# Design review: a minibinder against Campylobacter jejuni 7-cyano-7-deazaguanine reductase

The binder covered a patch of aromatic, methionine and proline side chains on the target's strands and an adjoining helix, with charged residues around the rim. The target was the NADPH-dependent 7-cyano-7-deazaguanine reductase of Campylobacter jejuni subsp. jejuni serotype O:23/36, and the binder was a helical protein of 72 residues. Nothing was measured at the bench: all structures and effects on binding were computed predictions.

Target sequence: MRYGEKEIKEFDVENMEIWPNDAKNDYIIKITLPEFMCCCPRSGYPDFATIYLEYMPDKFVVELKAIKLYINTFMYRNVSHEASINEIYNTLKDKLKPKWIKVVGDFNPRGNVHTVIECRSDMVVPK

Starting binder sequence: PYRLKSGRYTIMEAIAELERYRVKGNWDEVRELAEEMDEEDMEVFLEEYGRRVSPEAAEQMRRALEEVLAER

This is the structural model for those sequences.
Amino acid sequence: MRYGEKEIKEFDVENMEIWPNDAKNDYIIKITLPEFMCCCPRSGYPDFATIYLEYMPDKFVVELKAIKLYINTFMYRNVSHEASINEIYNTLKDKLKPKWIKVVGDFNPRGNVHTVIECRSDMVVPK
Amino acid sequence: PYRLKSGRYTIMEAIAELERYRVKGNWDEVRELAEEMDEEDMEVFLEEYGRRVSPEAAEQMRRALEEVLAER
Repeated sequence: MRYGEKEIKEFDVENMEIWPNDAKNDYIIKITLPEFMCCCPRSGYPDFATIYLEYMPDKFVVELKAIKLYINTFMYRNVSHEASINEIYNTLKDKLKPKWIKVVGDFNPRGNVHTVIECRSDMVVPK
Repeated sequence: PYRLKSGRYTIMEAIAELERYRVKGNWDEVRELAEEMDEEDMEVFLEEYGRRVSPEAAEQMRRALEEVLAER
């Protein structure tokens, strides 16, 4: 199958387009990506989610088509809910180097289970 | 697990492939796969697909499959 392999092979995180943040004040960017899909590592069955990205930019902001393309690469990935959201969080944190970042994956319910995964750069581990 | 009459896909495999095509805007590929489905396959597919995706995605896919069916 030619679809997905080509898109994954053509996208490189190092080439994710970012722009200088020239704003003089601090602000928060909120991006909702409602069509996230990845596949179950065991069954290969699709898992659907909405990704909520929020960040306070430092030097860089992400180009919207680039973030959309990056997220779409997951539609051919066999990856758990937790692994996918953590990977997205770490990738965007490292690429954008924001003052603050939060990534939430709100997975569509399967059976009686609804999973929401939240990664935050300001998280405090409880004692 | 339900398999399409063509034998090529289970319903869950078809859901994944058609959703990939829909998100990328590859409607010719949606039509091509839909042409492998009989009316029963389409009915089962749309029920299972609609339980998993947004109402908007479900409506887009329903229209595409109904167009293929109407051309028969």

Each trial made one change to the running best, initially the starting binder, and was ranked against it.

## 1. K24A

Binder Lys24, on helix 1, had made a hydrogen bond to target Tyr76. Shortening it to alanine was favored by the calculation, and K24A was carried forward. Ala24 sat against target Gly4 and Glu5, suggesting that a close fit to this target helix was worth more than the hydrogen bond.

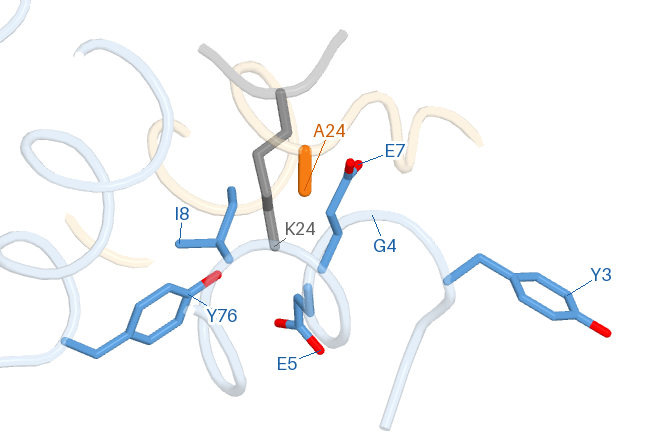
K24A with target residues including Gly4, Glu5 and Tyr76; in the close-ups, the old side chain is gray, the new one orange and the target's residues blue. Here and below, any dashes link polar atoms that lie close in one sampled model; a bond that most other predictions lack is treated as absent in the text.

## 2. A24I

The new alanine, resting on target Gly4 and Glu5, was enlarged to isoleucine. The calculation strongly disfavored this. No reliable bound arrangement emerged, perhaps because a branched side chain could neither fit where alanine did nor bend away as lysine could.

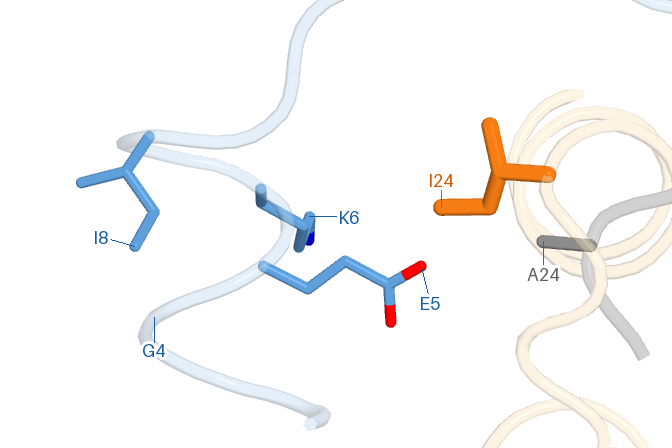
A24I beside target Gly4, Glu5, Lys6 and Ile8.

## 3. A57Y

Tyrosine replaced binder Ala57, a helix 4 residue that only grazed target Glu35. The variant was disfavored. Tyr57 lay against Glu35 and hydrogen-bonded to it, so the contacts did not explain the result.

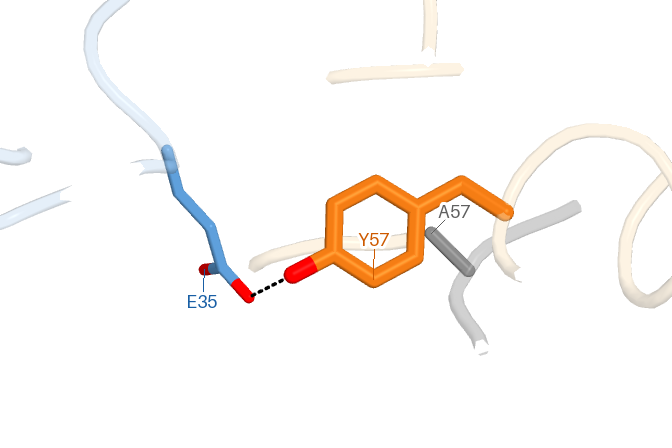
A57Y and target Glu35.

## 4. E29W

On helix 2, binder Glu29 leaned on target Arg2 and formed a salt bridge with it. Tryptophan in its place was disfavored by the calculation. The ring still touched Arg2, and binder Val53 gained a backbone hydrogen bond to target Asn108, while binder Ala24 lost touch with target Glu5. Giving up the charge pair was the likely cost.

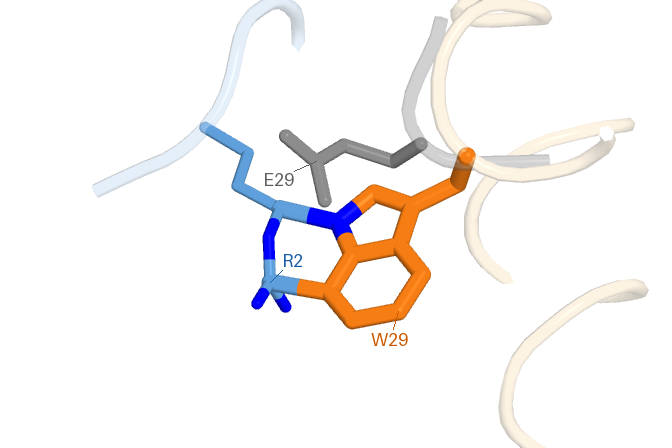
E29W and target Arg2.

## 5. E19I

Binder Glu19, which lay on target Met37 and Phe48 from helix 1, became isoleucine. This change was heavily disfavored, and the binder could no longer be placed with confidence. Although those neighbors were hydrophobic, the position may have needed a polar group or been unable to take branching so near the backbone.

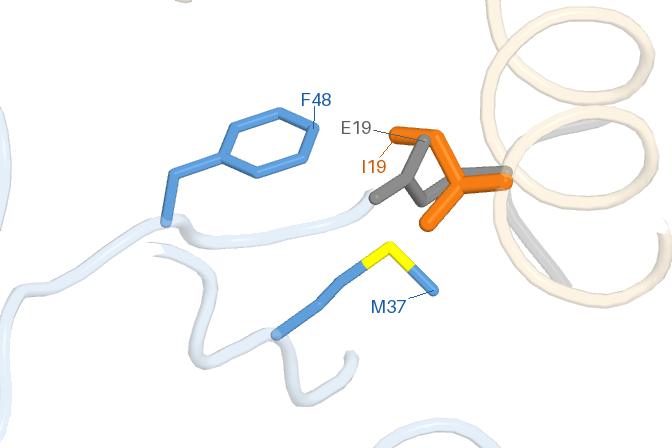
E19I with target Met37 and Phe48.

## 6. E29F

Binder Glu29, still paired with target Arg2, was changed to phenylalanine. The calculation disfavored it by a wide margin and gave no dependable complex. Both aromatic replacements removed the negative charge, which pointed to a role for the salt bridge, though it did not explain why phenylalanine cost more.

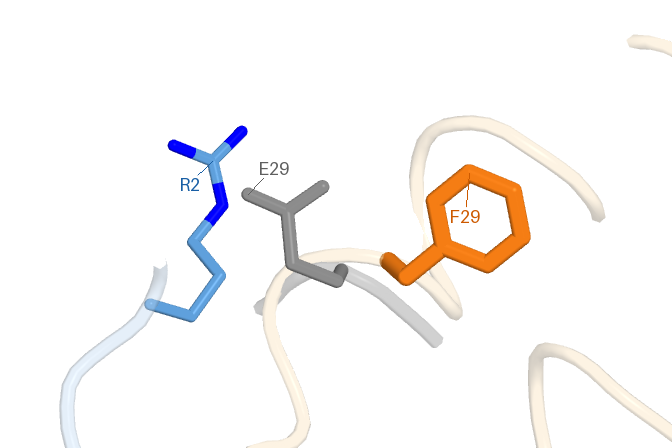
E29F laid onto the earlier design's pose, beside target Arg2.

## 7. M12D

Aspartate took the place of binder Met12, which had covered target Tyr45 and Pro46 from helix 1. It was strongly disfavored. The binding mode became uncertain, plausibly because a short, charged side chain would have to shed water against these rings with no opposite charge in return.

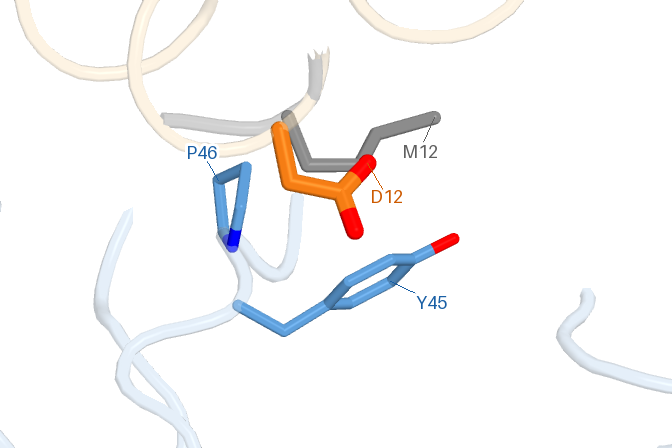
M12D overlaid on the earlier design's pose, with target Tyr45 and Pro46.

## 8. S54T

Binder Ser54, a loop residue in faint contact with target Glu35, became threonine. The calculation favored the change, making K24A/S54T the running best. Thr54 nestled against target Pro34 and Glu35 and hydrogen-bonded to the latter. The added methyl group probably improved the packing while the hydroxyl remained available.

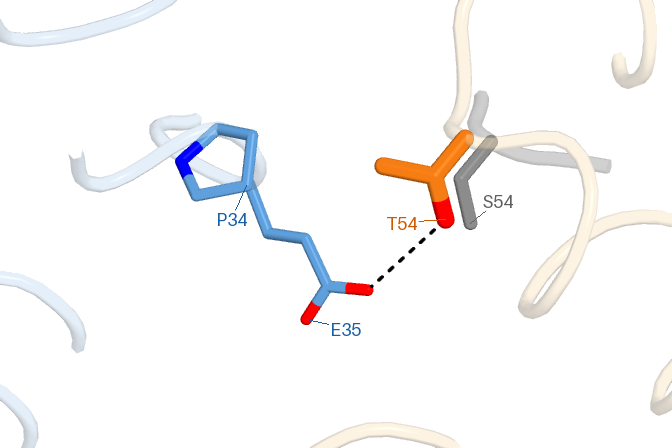
S54T with target Pro34 and Glu35.

## 9. M12I

Binder Met12, on target Tyr45 and Pro46, was next changed to isoleucine. The calculation was indifferent, and methionine stayed. Ile12 kept both contacts, although binder Asn26 lost a hydrogen bond to the backbone of target Tyr3. Taken with M12D, this suggested that hydrophobic character mattered more here than exact shape.

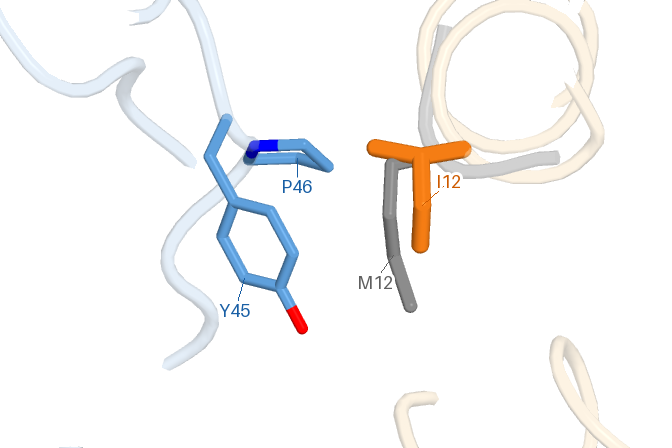
M12I with target Tyr45 and Pro46.

## 10. E19H

Histidine replaced binder Glu19, which touched target Met37 and Phe48 and lay near the like charge of target Glu35. The change was favored, and the running best became E19H/K24A/S54T.

His19 kept both hydrophobic partners, touched Glu35 and hydrogen-bonded to its backbone. Binder Tyr49 also reached Phe48, while hydrogen bonds from binder Asn26 to target Tyr3 and from binder Arg52 to target Asn108 disappeared. Histidine probably relieved the repulsion while offering a flat ring and a hydrogen-bonding group, both of which isoleucine lacked.

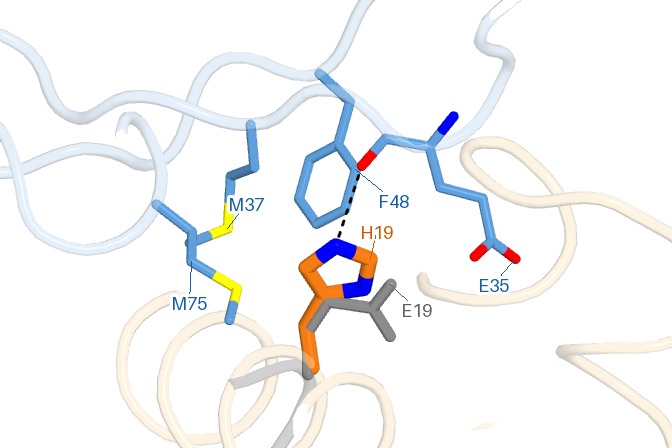
E19H among target Glu35, Met37, Phe48 and Met75.

## 11. E35R

The binder's own Glu35, on helix 2, had no lasting contact with the target and was changed to arginine. The charge reversal was neither favored nor disfavored, and it was not kept. Arginine found no steady partner either, as expected for a position outside the interface.

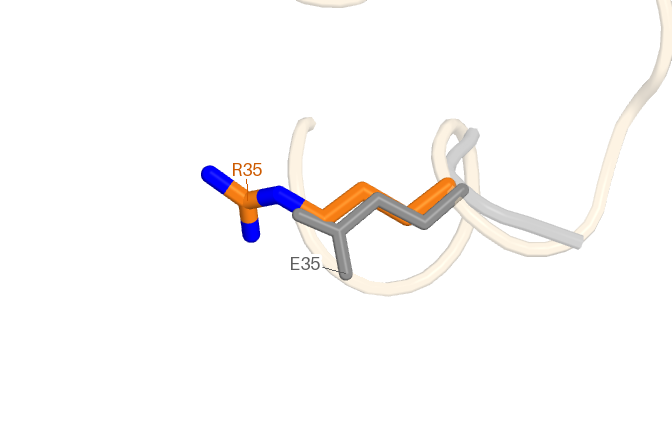
E35R on the binder, with no target residue near enough to be drawn.

## 12. R52M

Binder Arg52, on helix 3, hydrogen-bonded to target Tyr45 and lay along target Phe48. Its replacement by methionine was disfavored by the calculation. Met52 retained Phe48 and made a backbone hydrogen bond to target Asn108, and binder His19 traded its packing on target Glu35 for Met75. Methionine could mimic arginine's nonpolar stem, so the missing bond to Tyr45 was a likely cause.

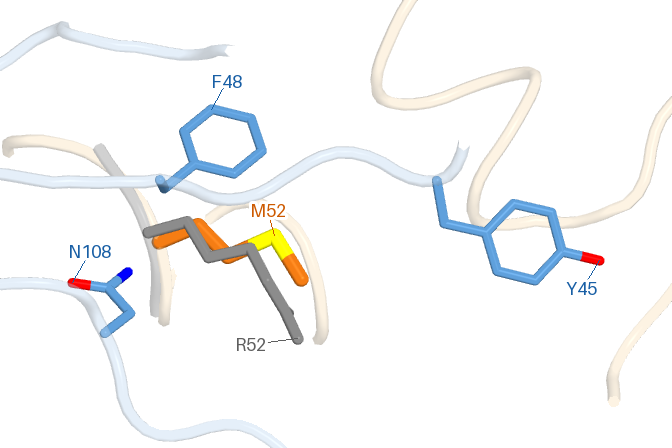
R52M with target Tyr45, Phe48 and Asn108.

## 13. R20H

From helix 1, binder Arg20 spanned target Met37, Met75 and Tyr76 and hydrogen-bonded to the Met75 backbone. Histidine here was sharply disfavored. It kept all those contacts, but binder Ala16 came off target Met37 and binder His19 stopped packing against target Glu35. The shorter side chain may have altered how the helix sat, though the contacts hardly accounted for so large a drop.

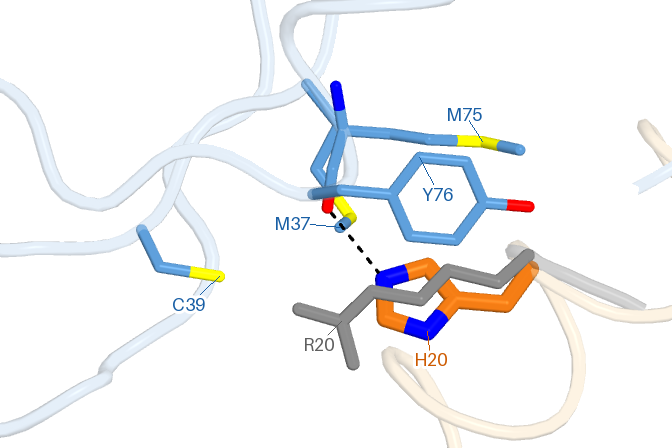
R20H with target Met37, Cys39, Met75 and Tyr76.

## 14. V23E

Glutamate replaced binder Val23, which rested on target Asn72 and Met75 from helix 1. The calculation disfavored the variant. Glu23 kept Met75 and gained a salt bridge to target Lys68 and a hydrogen bond to Asn72, but it also approached target Glu35. Binder Val53 and Thr54 picked up contacts with Glu35, while binder His19 shifted its packing from Glu35 to Met75. Repulsion, along with the cost of partly burying a charge, may have outweighed the new bonds.

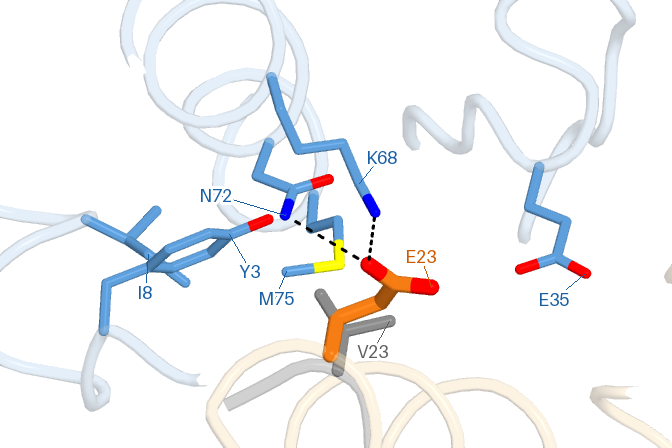
V23E with target residues including Glu35, Lys68, Asn72 and Met75.

## 15. R20L

Binder Arg20, with its hold on target Met37, Met75 and Tyr76, was changed to leucine. The variant was strongly disfavored. Leu20 touched target Glu5, Met75 and Tyr76 but lost Met37 and the backbone hydrogen bond. Binder His19 and Tyr49 also lost their packing on target Glu35 and Phe48, respectively. Since histidine had kept the bond and still fared badly, arginine's reach or charge probably mattered.

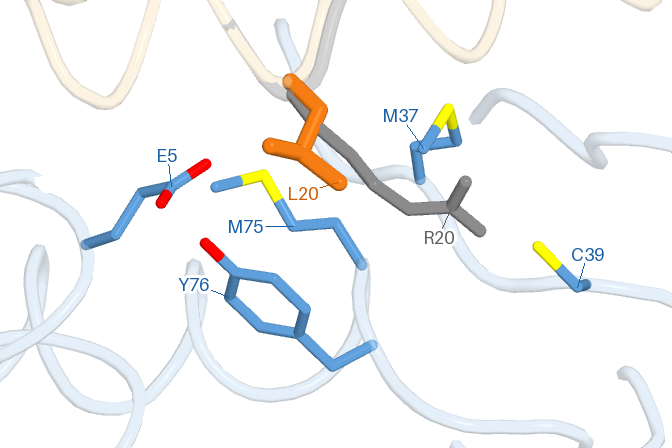
R20L with target Glu5, Met37, Cys39, Met75 and Tyr76.

## 16. R22N

Asparagine replaced binder Arg22, the helix 1 residue that formed a salt bridge with target Glu35. This was disfavored by the calculation. Asn22 made no stable contact with the target. Binder Thr54 gained packing on Glu35, while binder His19, Asn26 and Tyr49 lost theirs on target Glu35, Arg2 and Phe48, respectively. The simplest reading was that a short, neutral amide could not replace the charge pair.

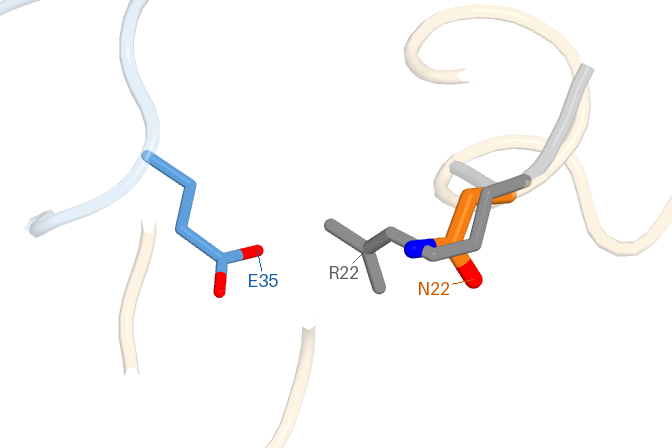
R22N and target Glu35.

## The best design and what the target wanted

The overall best design carried E19H/K24A/S54T. The calculation favored it greatly over the start, and its interface was predicted with confidence.

Final binder sequence: PYRLKSGRYTIMEAIAELHRYRVAGNWDEVRELAEEMDEEDMEVFLEEYGRRVTPEAAEQMRRALEEVLAER

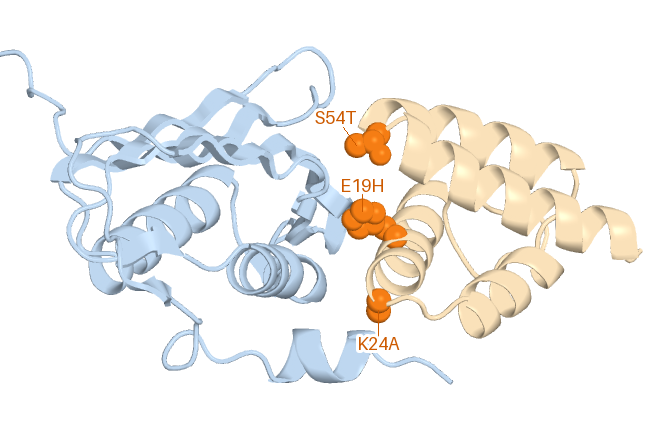
The whole final complex, with the target pale blue, the binder pale orange and the E19H/K24A/S54T side chains as orange spheres.

The predictions favored an interface carried mainly by binder helix 1. Position 12 suited a hydrophobic side chain, methionine or isoleucine, over target Tyr45 and Pro46. Histidine did best at 19, where target Met37 and Phe48 met Glu35. Arginine was preferred at 20, across target Met37, Met75 and Tyr76, and at 22, opposite Glu35. Valine was preferred to glutamate at 23, and a small alanine did best at 24, against target Gly4.

Around that helix, the predictions favored binder Glu29 near target Arg2, binder Arg52 on target Tyr45 and Phe48, and binder Thr54 on target Pro34. Binder Ile15, Ala16, Tyr49 and Val53 completed the hydrophobic cover but were never varied.

The changes to avoid, by these predictions, were isoleucine at 19 or 24, an acid at 12 or 23, an aromatic ring at 29 or 57, and loss of the arginines at 20, 22 or 52. Extra contacts alone did not ensure better predicted binding; side-chain size and charge appeared to matter as well, especially around target Glu35.